Side-chain changes in a nanobody against ribosomal protein bS6

A binder at this site on bS6, a small ribosomal subunit protein from Chloroflexota, faced two kinds of chemistry at once. Aromatic and aliphatic side chains offered surfaces to pack against, but they lay among arginines and acidic residues, whose charges are costly to bury without a partner. All structures and contacts described here were computed, and each reported effect came from a prediction about the modelled interface, not from a measurement.

The target sequence was: MKQYELVIVISPEVDQENSDKIINNLSTLVNSNEGTIEDWDRWGMRKLAYPINKFREGNYASSLINIDPAKVTTIEGNIRSNEDILRHLLTTKD

The starting nanobody was: QVKLQESGGGLVQPGGSLRLSCASSVPISRFLDMGWYRQAPGKQRELVAGISYEGDAFYADSVKGRFTISRDDAKNTVFLQMNSLTTEDTAVYYCNAILARRGSEYDYWGQGTQVTVSS

Co-folded model of the target and the binder:
């Protein structure tokens, strides 16, 4: 088990209800891979360094995850398959 | 304090090459993404290239095939290799990074490095 901070950037075209579904689905995925995840912290609309699909900004949210490092590729694979998640960052917490 | 420092600019003849570096005071693995911008006198700042946390690259049409962005996490540095330079590439080049951090200070810029393409 290792602790990570996960940051995601959700497309600005996604409304609040669908944004909540994205976040809840990720939490469920972490739990189903025998991990734990803290409540999500929403940071609001922020810039990107360069545009993604013409979007220059998106809705940032973060959480702390405890999970086996061997399961990280499954979490990141799910994130990559979601068109509504423009960018993500997963960093170890020391 | 996050600090970005560009280097590698200078005077070069048309057709020549330069390699710009953007050194970071913190690990570049903390940035969501990074980019190179440029601003010529009297013009608006424009995106040149970008690179994501996962290493995916983006290029403006005007530089595709001539410029290559890369990252070296061990050196905390992002590079811009610029080949086949023309006078249209003359500008101050700026490094930009978006720190994946809660709070108001997340958008960082270097001081810039001058690139001059002239015979």
């Amino acid at each position: 088990m290792k602790q990570y901070e996960l940051v995601i950037v959700i497309s600005p075209e996604v409304d609040q209800e669908n944004s909540d579904k994205i976040i809840n689905n990720l939490s469920t995925l972490v739990n189903s891979n025998e991990g734990t995840i803290e409540d999500w912290d929403r940071w609001g609309m922020r810039k990107l360094a360069y545009p993604i699909n013409k979007f220059r900004e998106g809705n940032y949210a973060s959480s702390l995850i405890n999970i086996d490092p061997a399961k990280v590729t499954t979490i990141e694979g799910n994130i990559r398959s979601n068109e509504d998640i423009l960018r993500h960052l997963l960093t170890t917490k020391d | 304090q996050v600090k970005l420092q560009e280097s590698g600019g200078g005077l070069v003849q048309p057709g020549g090459s330069l390699r710009l570096s953007c050194a970071s005071s913190v690990p570049i693995s903390r940035f969501l993404d990074m980019g190179w911008y440029r601003q010529a006198p009297g013009k608006q700042r424009e995106l040149v290239a970008g690179i994501s946390y996962e290493g995916d690259a983006f290029y403006a049409d005007s530089v595709k095939g001539r410029f290559t962005i890369s990252r070296d996490d061990a050196k905390n540095t992002v590079f811009l290799q610029m080949n086949s330079l023309t006078t249209e590439d003359t500008a101050v080049y700026y490094c930009n990074a978006i720190l994946a951090r809660r709070g108001s200070e997340y958008d960082y810029w270097g001081q810039g490095t001058q690139v001059t393409v002239s015979s």

Residues are numbered sequentially along each chain, with no antibody numbering scheme. Every change was made in the binder, and each variant was built on and compared with the current lead, initially the starting nanobody.

S104E changed a CDR3 serine that had no consistent contact with the target. Predicted affinity held level, and the change was not kept. The glutamate only grazed target Arg46, probably too loosely for their opposite charges to matter.

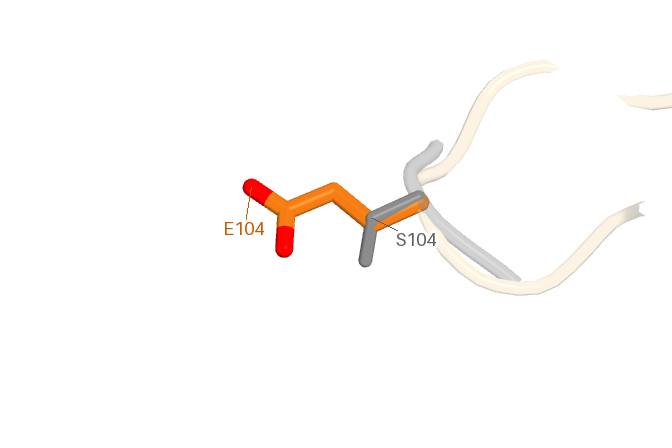
S104E, with no target residue near enough to draw; close-ups show the old side chain in gray, the new one in orange and target residues in blue. Only one of the repeated predictions is pictured each time, with dashes for its possible hydrogen bonds; the description keeps to bonds found in a majority of the models.

F31M replaced a CDR1 phenylalanine that brushed target Leu89. The change was predicted to be harmless but brought no gain, so the lead stayed. Methionine brushed the same leucine, suggesting that little depended on this marginal contact.

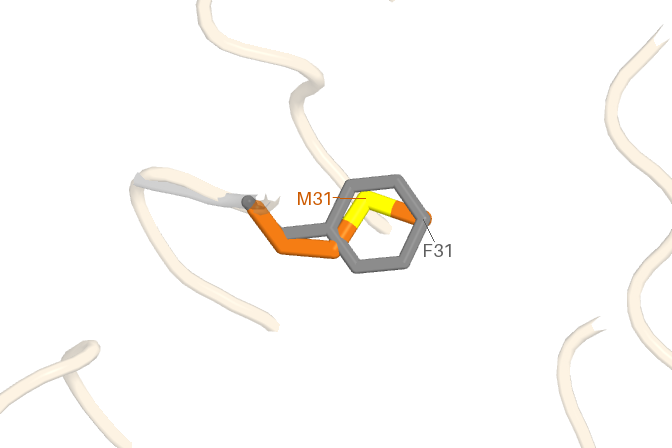
F31M, with no target residue close enough to be drawn.

D33W altered a busier CDR1 position. The aspartate lay against target Ala49 and Tyr50, hydrogen-bonded to the Ala49 backbone and formed a salt bridge with target Arg87. The variant scored level with the current lead and was set aside. Tryptophan kept the packing without the polar bonds, and the binder shifted so that its Glu54 paired with Arg87 instead. That substitute pairing may have offset the losses.

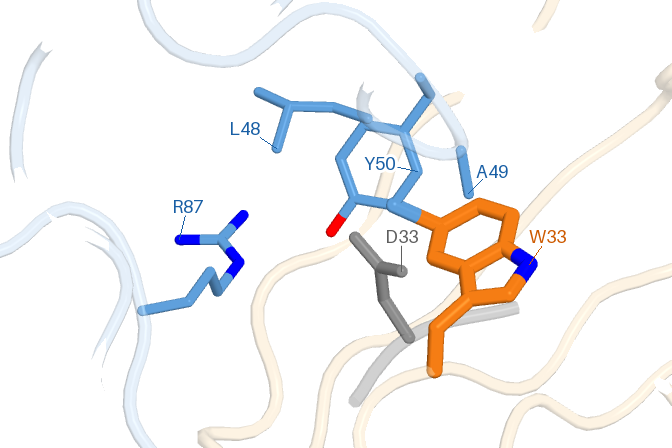
D33W beside target Leu48, Ala49, Tyr50 and Arg87.

L32R and I51L came together. Leu32 in CDR1 packed against target Val9, Tyr60, Arg87 and His88, while Ile51 in CDR2 only skimmed target Tyr50. Predicted affinity fell, and neither was kept. Arg32 hydrogen-bonded to Tyr60 but gave up the other three partners, Leu51 remained marginal, and the binder moved, losing two hydrogen bonds to the target's Ala49 backbone. Placing a charge in a partly nonpolar patch near Arg87 was a plausible cause, although the changes were not separated.

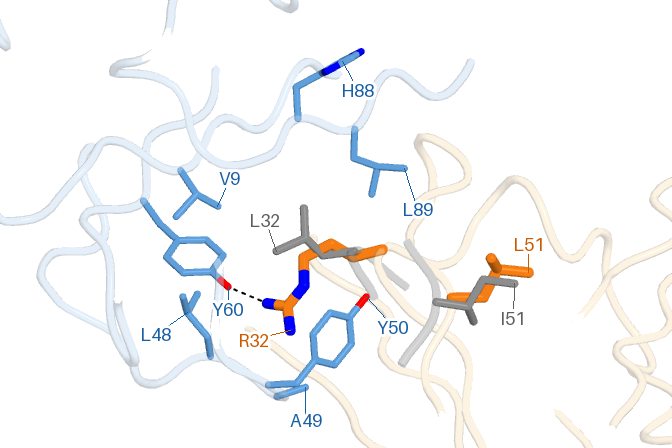
L32R and I51L with target Val9, Leu48, Ala49, Tyr50, Tyr60, His88 and Leu89.

F58Y added a hydroxyl to a CDR2 ring that rested on target Tyr50. Predicted affinity was essentially unchanged, and phenylalanine stayed. Tyrosine packed on the same residue, and its hydroxyl apparently found no partner on the target.

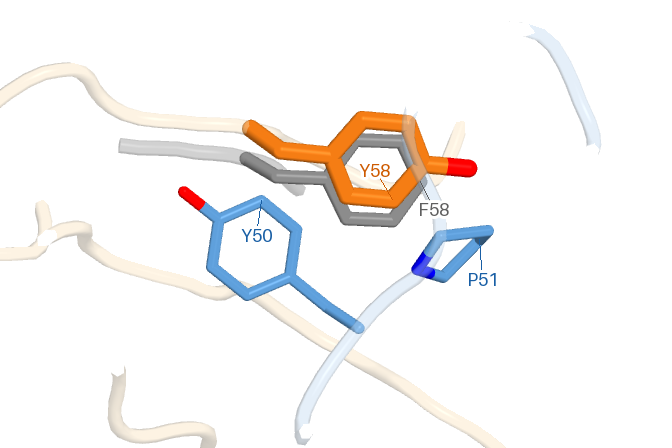
F58Y next to target Tyr50 and Pro51.

E54Y replaced a CDR2 glutamate that packed on target His88 and formed a salt bridge with target Arg80, but also sat near the like charge of target Glu76. The variant scored about even with the current lead and was not adopted. Tyrosine lay against Arg80 and His88 and hydrogen-bonded to the histidine's side chain and backbone. These contacts, with relief of the repulsion, seemed to balance the lost salt bridge.

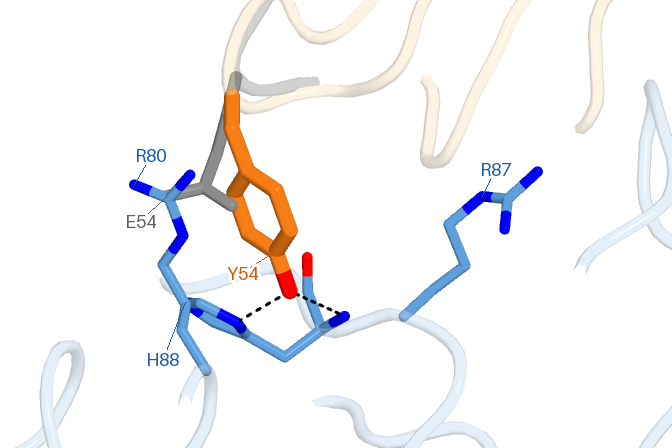
E54Y with target Arg80, Arg87 and His88.

M34F was paired with R102K. Met34 in CDR1 lightly touched target Ala49 and Tyr50, and Arg102 in CDR3 packed on target Trp43 and Asp41, forming a salt bridge with the latter. Predicted affinity rose, and both changes entered the lead. Each new residue made the same contacts as the old one, so the contacts did not explain the gain, and neither change could be credited alone.

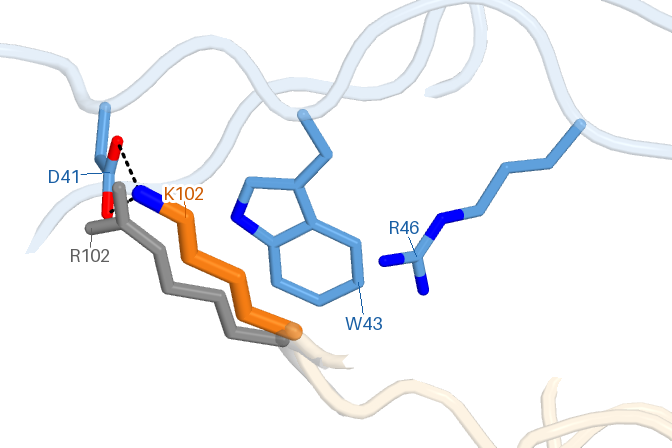
R102K with target Asp41, Trp43 and Arg46.

E105L changed a CDR3 glutamate with no lasting target contact. This variant scored above the current lead and replaced it. Leucine packed against target Trp43 and Tyr60, and covering those rings with a nonpolar side chain was the likely benefit. The binder also settled into a different pose: its Leu32 left target Val9, Arg87 and His88 for Leu89, its Asp33 hydrogen-bonded to target Tyr50, and its Glu54 packed on Arg87. One change had thus rearranged contacts in other loops, which may have contributed too.

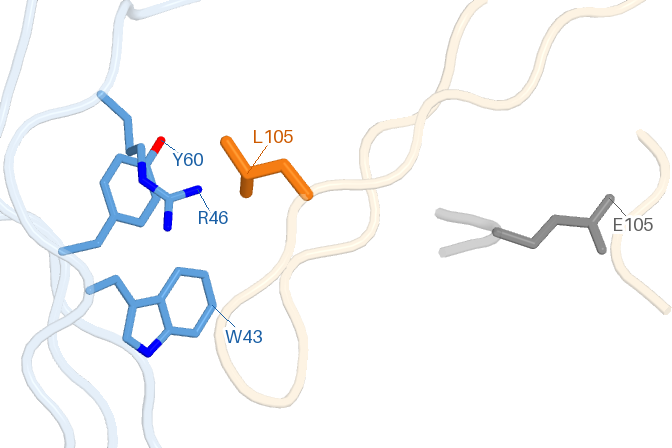
E105L with target Trp43, Arg46 and Tyr60, the old binder laid onto the new pose.

S29N and G50Q were tried together. Ser29 in CDR1 grazed target Leu89 and Thr91, and Gly50 in CDR2 grazed target Tyr50. The pair was predicted to be harmful and was dropped. Asparagine stayed peripheral, whereas glutamine packed on Tyr50, and the binder's Asp33 and Leu47 lost their hold on that ring. A side chain added where glycine had left room may have crowded out useful neighbors, though G50Q was not tested alone.

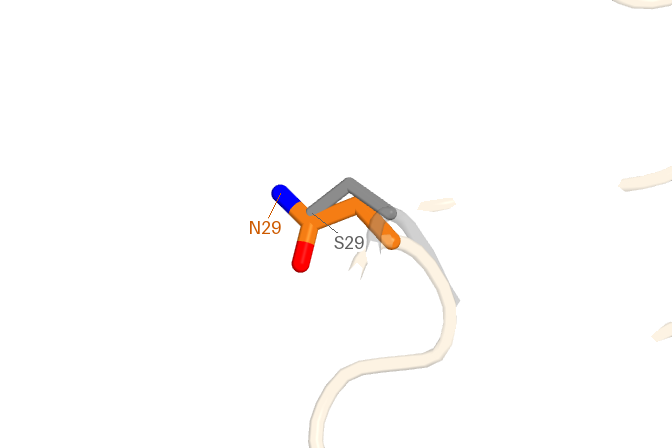
S29N, with no target residue within drawing range.

Y53K replaced a CDR2 tyrosine that packed on target His88 and Leu89 and hydrogen-bonded to target Glu76 and the Leu90 backbone. Predicted affinity fell sharply, so the lead was unchanged. Lysine kept only the Leu89 contact and formed no salt bridge with Glu76, while the binder's neighboring Glu54 lost target Arg87. A flexible chain apparently could not replace a flat ring that both packed and positioned a hydrogen-bonding group.

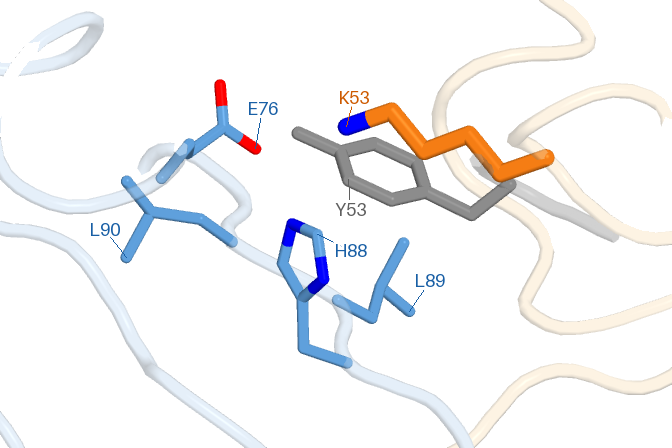
Y53K among target Glu76, His88, Leu89 and Leu90.

F31Y and D33Y put two tyrosines into CDR1. Phe31 still only brushed target Leu89, while Asp33 packed on and hydrogen-bonded to target Tyr50. The variant scored far below the current lead and was discarded. Tyr31 remained marginal, and Tyr33 spread across target Ala49, Tyr50, Ile52 and Arg87 without the hydrogen bond. Because tryptophan had been tolerated at position 33 before the pose changed with E105L, bulk alone was a doubtful explanation. The newer pose may have relied more on Asp33, or F31Y may have shared the blame.

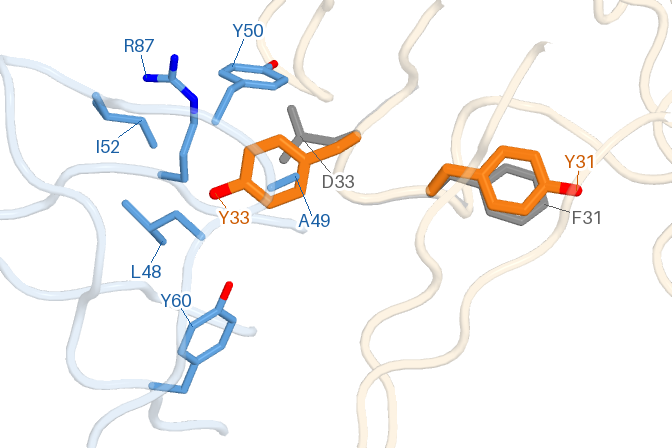
D33Y and F31Y with target Leu48, Ala49, Tyr50, Ile52, Tyr60 and Arg87.

E54W was combined with R101D. Glu54 by now packed on target Arg80, Arg87 and His88, with a salt bridge to Arg87 and hydrogen bonds to the other two. Arg101 in CDR3 made only glancing contact with target Glu5, Trp43, Lys93 and Asp94. Together the changes were predicted to be very harmful, and neither was kept. Tryptophan retained only packing on Arg80 and His88, and the binder's Asp56 also lost its salt bridge to Arg87. Asp101 paired with Lys93 but sat near the like charge of Glu5. Either that repulsion or the loss of polar bonds at position 54, where the tolerated tyrosine had supplied some, could have been responsible.

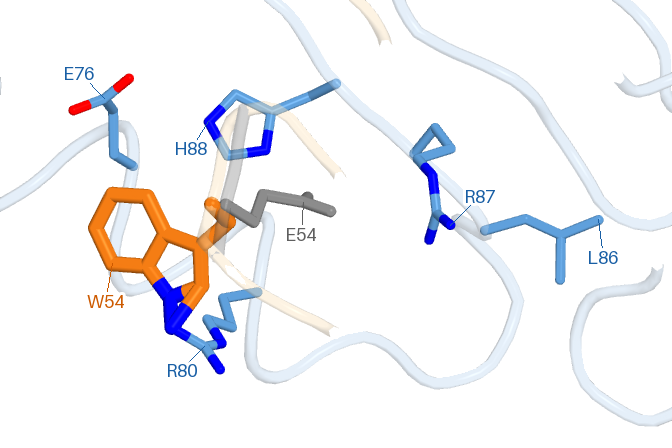
E54W with target Glu76, Arg80, Leu86, Arg87 and His88.

R101T changed only that arginine, with its glancing contacts around target Glu5 and Lys93. The change was predicted to be helpful and was carried forward. Threonine hydrogen-bonded to Glu5. Between an acidic and a basic target residue, a short neutral hydroxyl could plausibly bond to one without repelling the other, an advantage neither arginine nor aspartate had.

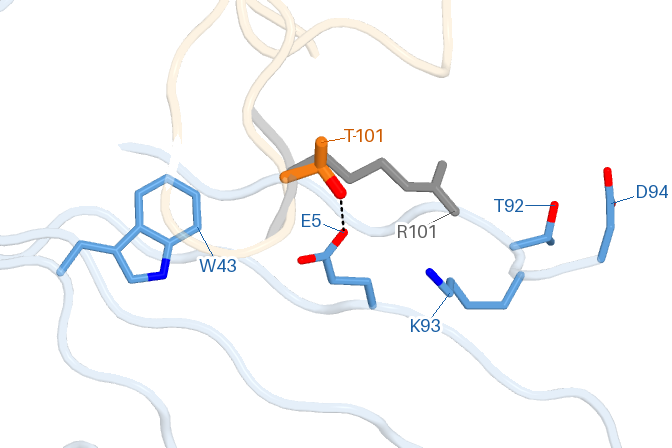
R101T with target Glu5, Trp43, Thr92, Lys93 and Asp94.

F58V and A100V introduced two valines. Phe58 packed on target Tyr50 and Pro51, and Ala100 in CDR3 on target Trp43. The variant scored below the current lead and was not retained. Val58 lost Pro51, and although Val100 gained target Val7, the binder's Thr101 and Lys102 both lost hydrogen bonds to target Glu5. The missing ring at position 58 or a nudge to CDR3 from the larger residue at 100 might each have accounted for the decline.

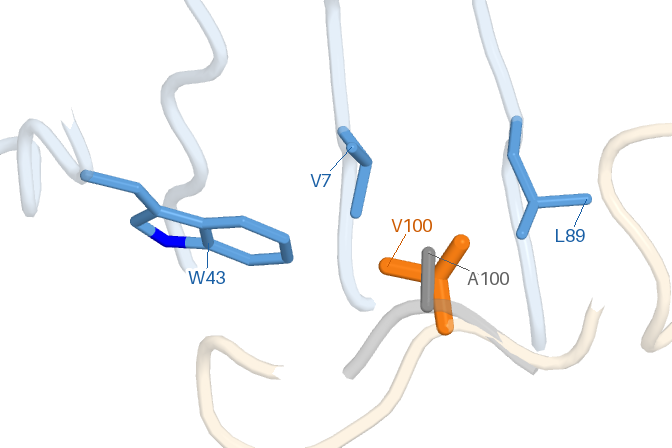
A100V with target Val7, Trp43 and Leu89.

S52T added a methyl group to a CDR2 serine that lay against target Arg87. Predicted affinity hardly moved, and serine stayed. Threonine also reached target Tyr50 and Ile52, and the binder's Asp33 gained a salt bridge to Arg87. However, its Glu54 and Asp56 lost theirs, and its Leu105 left target Trp43, so gains and losses appeared to cancel.

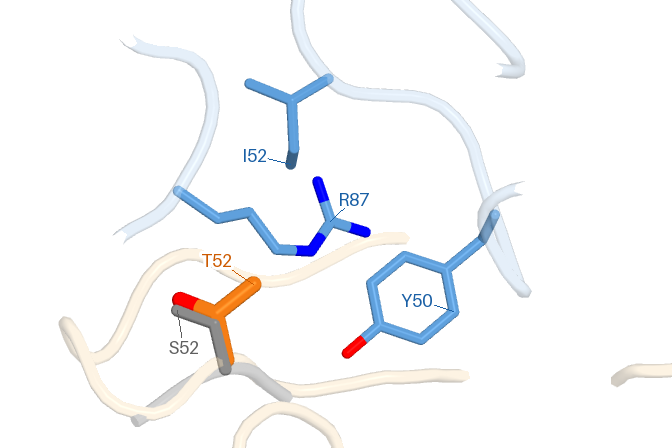
S52T with target Tyr50, Ile52 and Arg87.

Y53F removed just the hydroxyl from the tyrosine that packed on target His88 and Leu89 and bonded to Glu76 and the Leu90 backbone. Predicted affinity fell, and tyrosine was retained. Phenylalanine packed against His88, Leu89 and Leu90 but made neither hydrogen bond. With the ring still in place, the loss pointed to a real role for those bonds.

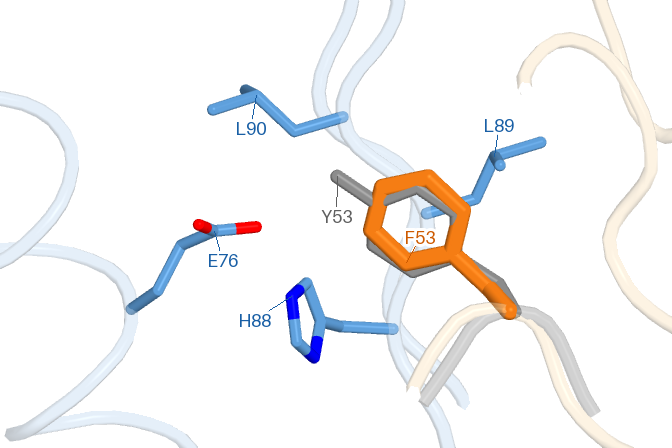
Y53F among target Glu76, His88, Leu89 and Leu90.

Y53L put an aliphatic side chain in place of the same tyrosine, with its two hydrogen bonds and its packing on target His88 and Leu89. The variant scored well below the current lead, a large drop, and was dropped. Like lysine, leucine touched only Leu89, and the binder's Glu54 again lost target Arg87. Since phenylalanine had cost less, the ring probably mattered in its own right, both covering His88 and supporting the adjacent residue.

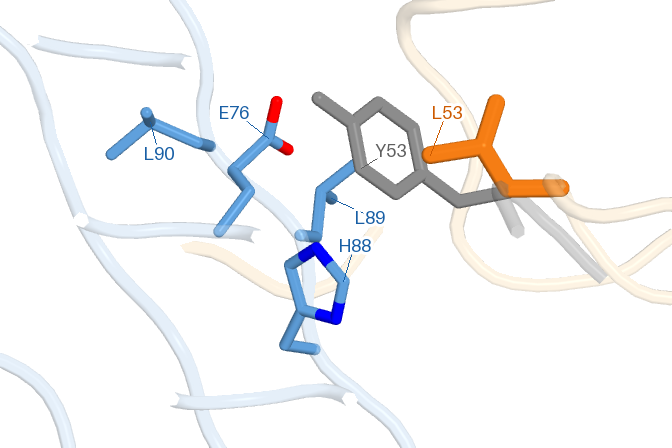
Y53L among target Glu76, His88, Leu89 and Leu90.

The best design overall carried M34F, R101T, R102K and E105L. It scored far above the starting nanobody, and its interface was predicted with confidence.

Its sequence was: QVKLQESGGGLVQPGGSLRLSCASSVPISRFLDFGWYRQAPGKQRELVAGISYEGDAFYADSVKGRFTISRDDAKNTVFLQMNSLTTEDTAVYYCNAILATKGSLYDYWGQGTQVTVSS

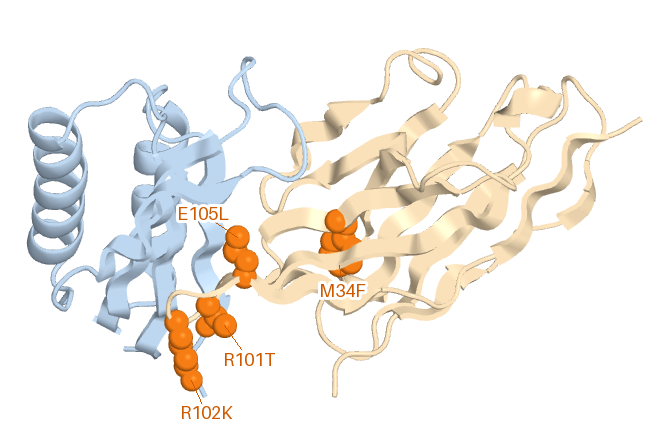
The final complex, with the target in pale blue, the binder in pale orange and side chains that differ from the start as orange spheres.

For this target, the predictions favored tyrosine at binder position 53, with a ring to cover target His88 and Leu89 and hydrogen bonds to Glu76 and the Leu90 backbone. In CDR3 they favored a nonpolar leucine at 105 against target Trp43 and Tyr60, and a small neutral hydrogen-bonding residue at 101 facing target Glu5. Phe34 and Lys102 were supported only as a pair. The binder's acidic Glu54 and Asp56 met the target's Arg80 and Arg87, its Asp33 and aromatic Phe58 held target Tyr50, and its nonpolar Leu32 packed on target Tyr60 and Leu89.

The clearest thing to avoid in the predictions was giving up either the ring or the hydroxyl of Tyr53. With less certainty, because the changes came in pairs, they also disfavored arginine at 32, added bulk at 50 or 100, a small residue at 58, an acid at 101, and, in the later pose, large rings that removed polar bonds at 33 or 54. Extra contacts alone did not raise predicted affinity when they came at the expense of existing ones.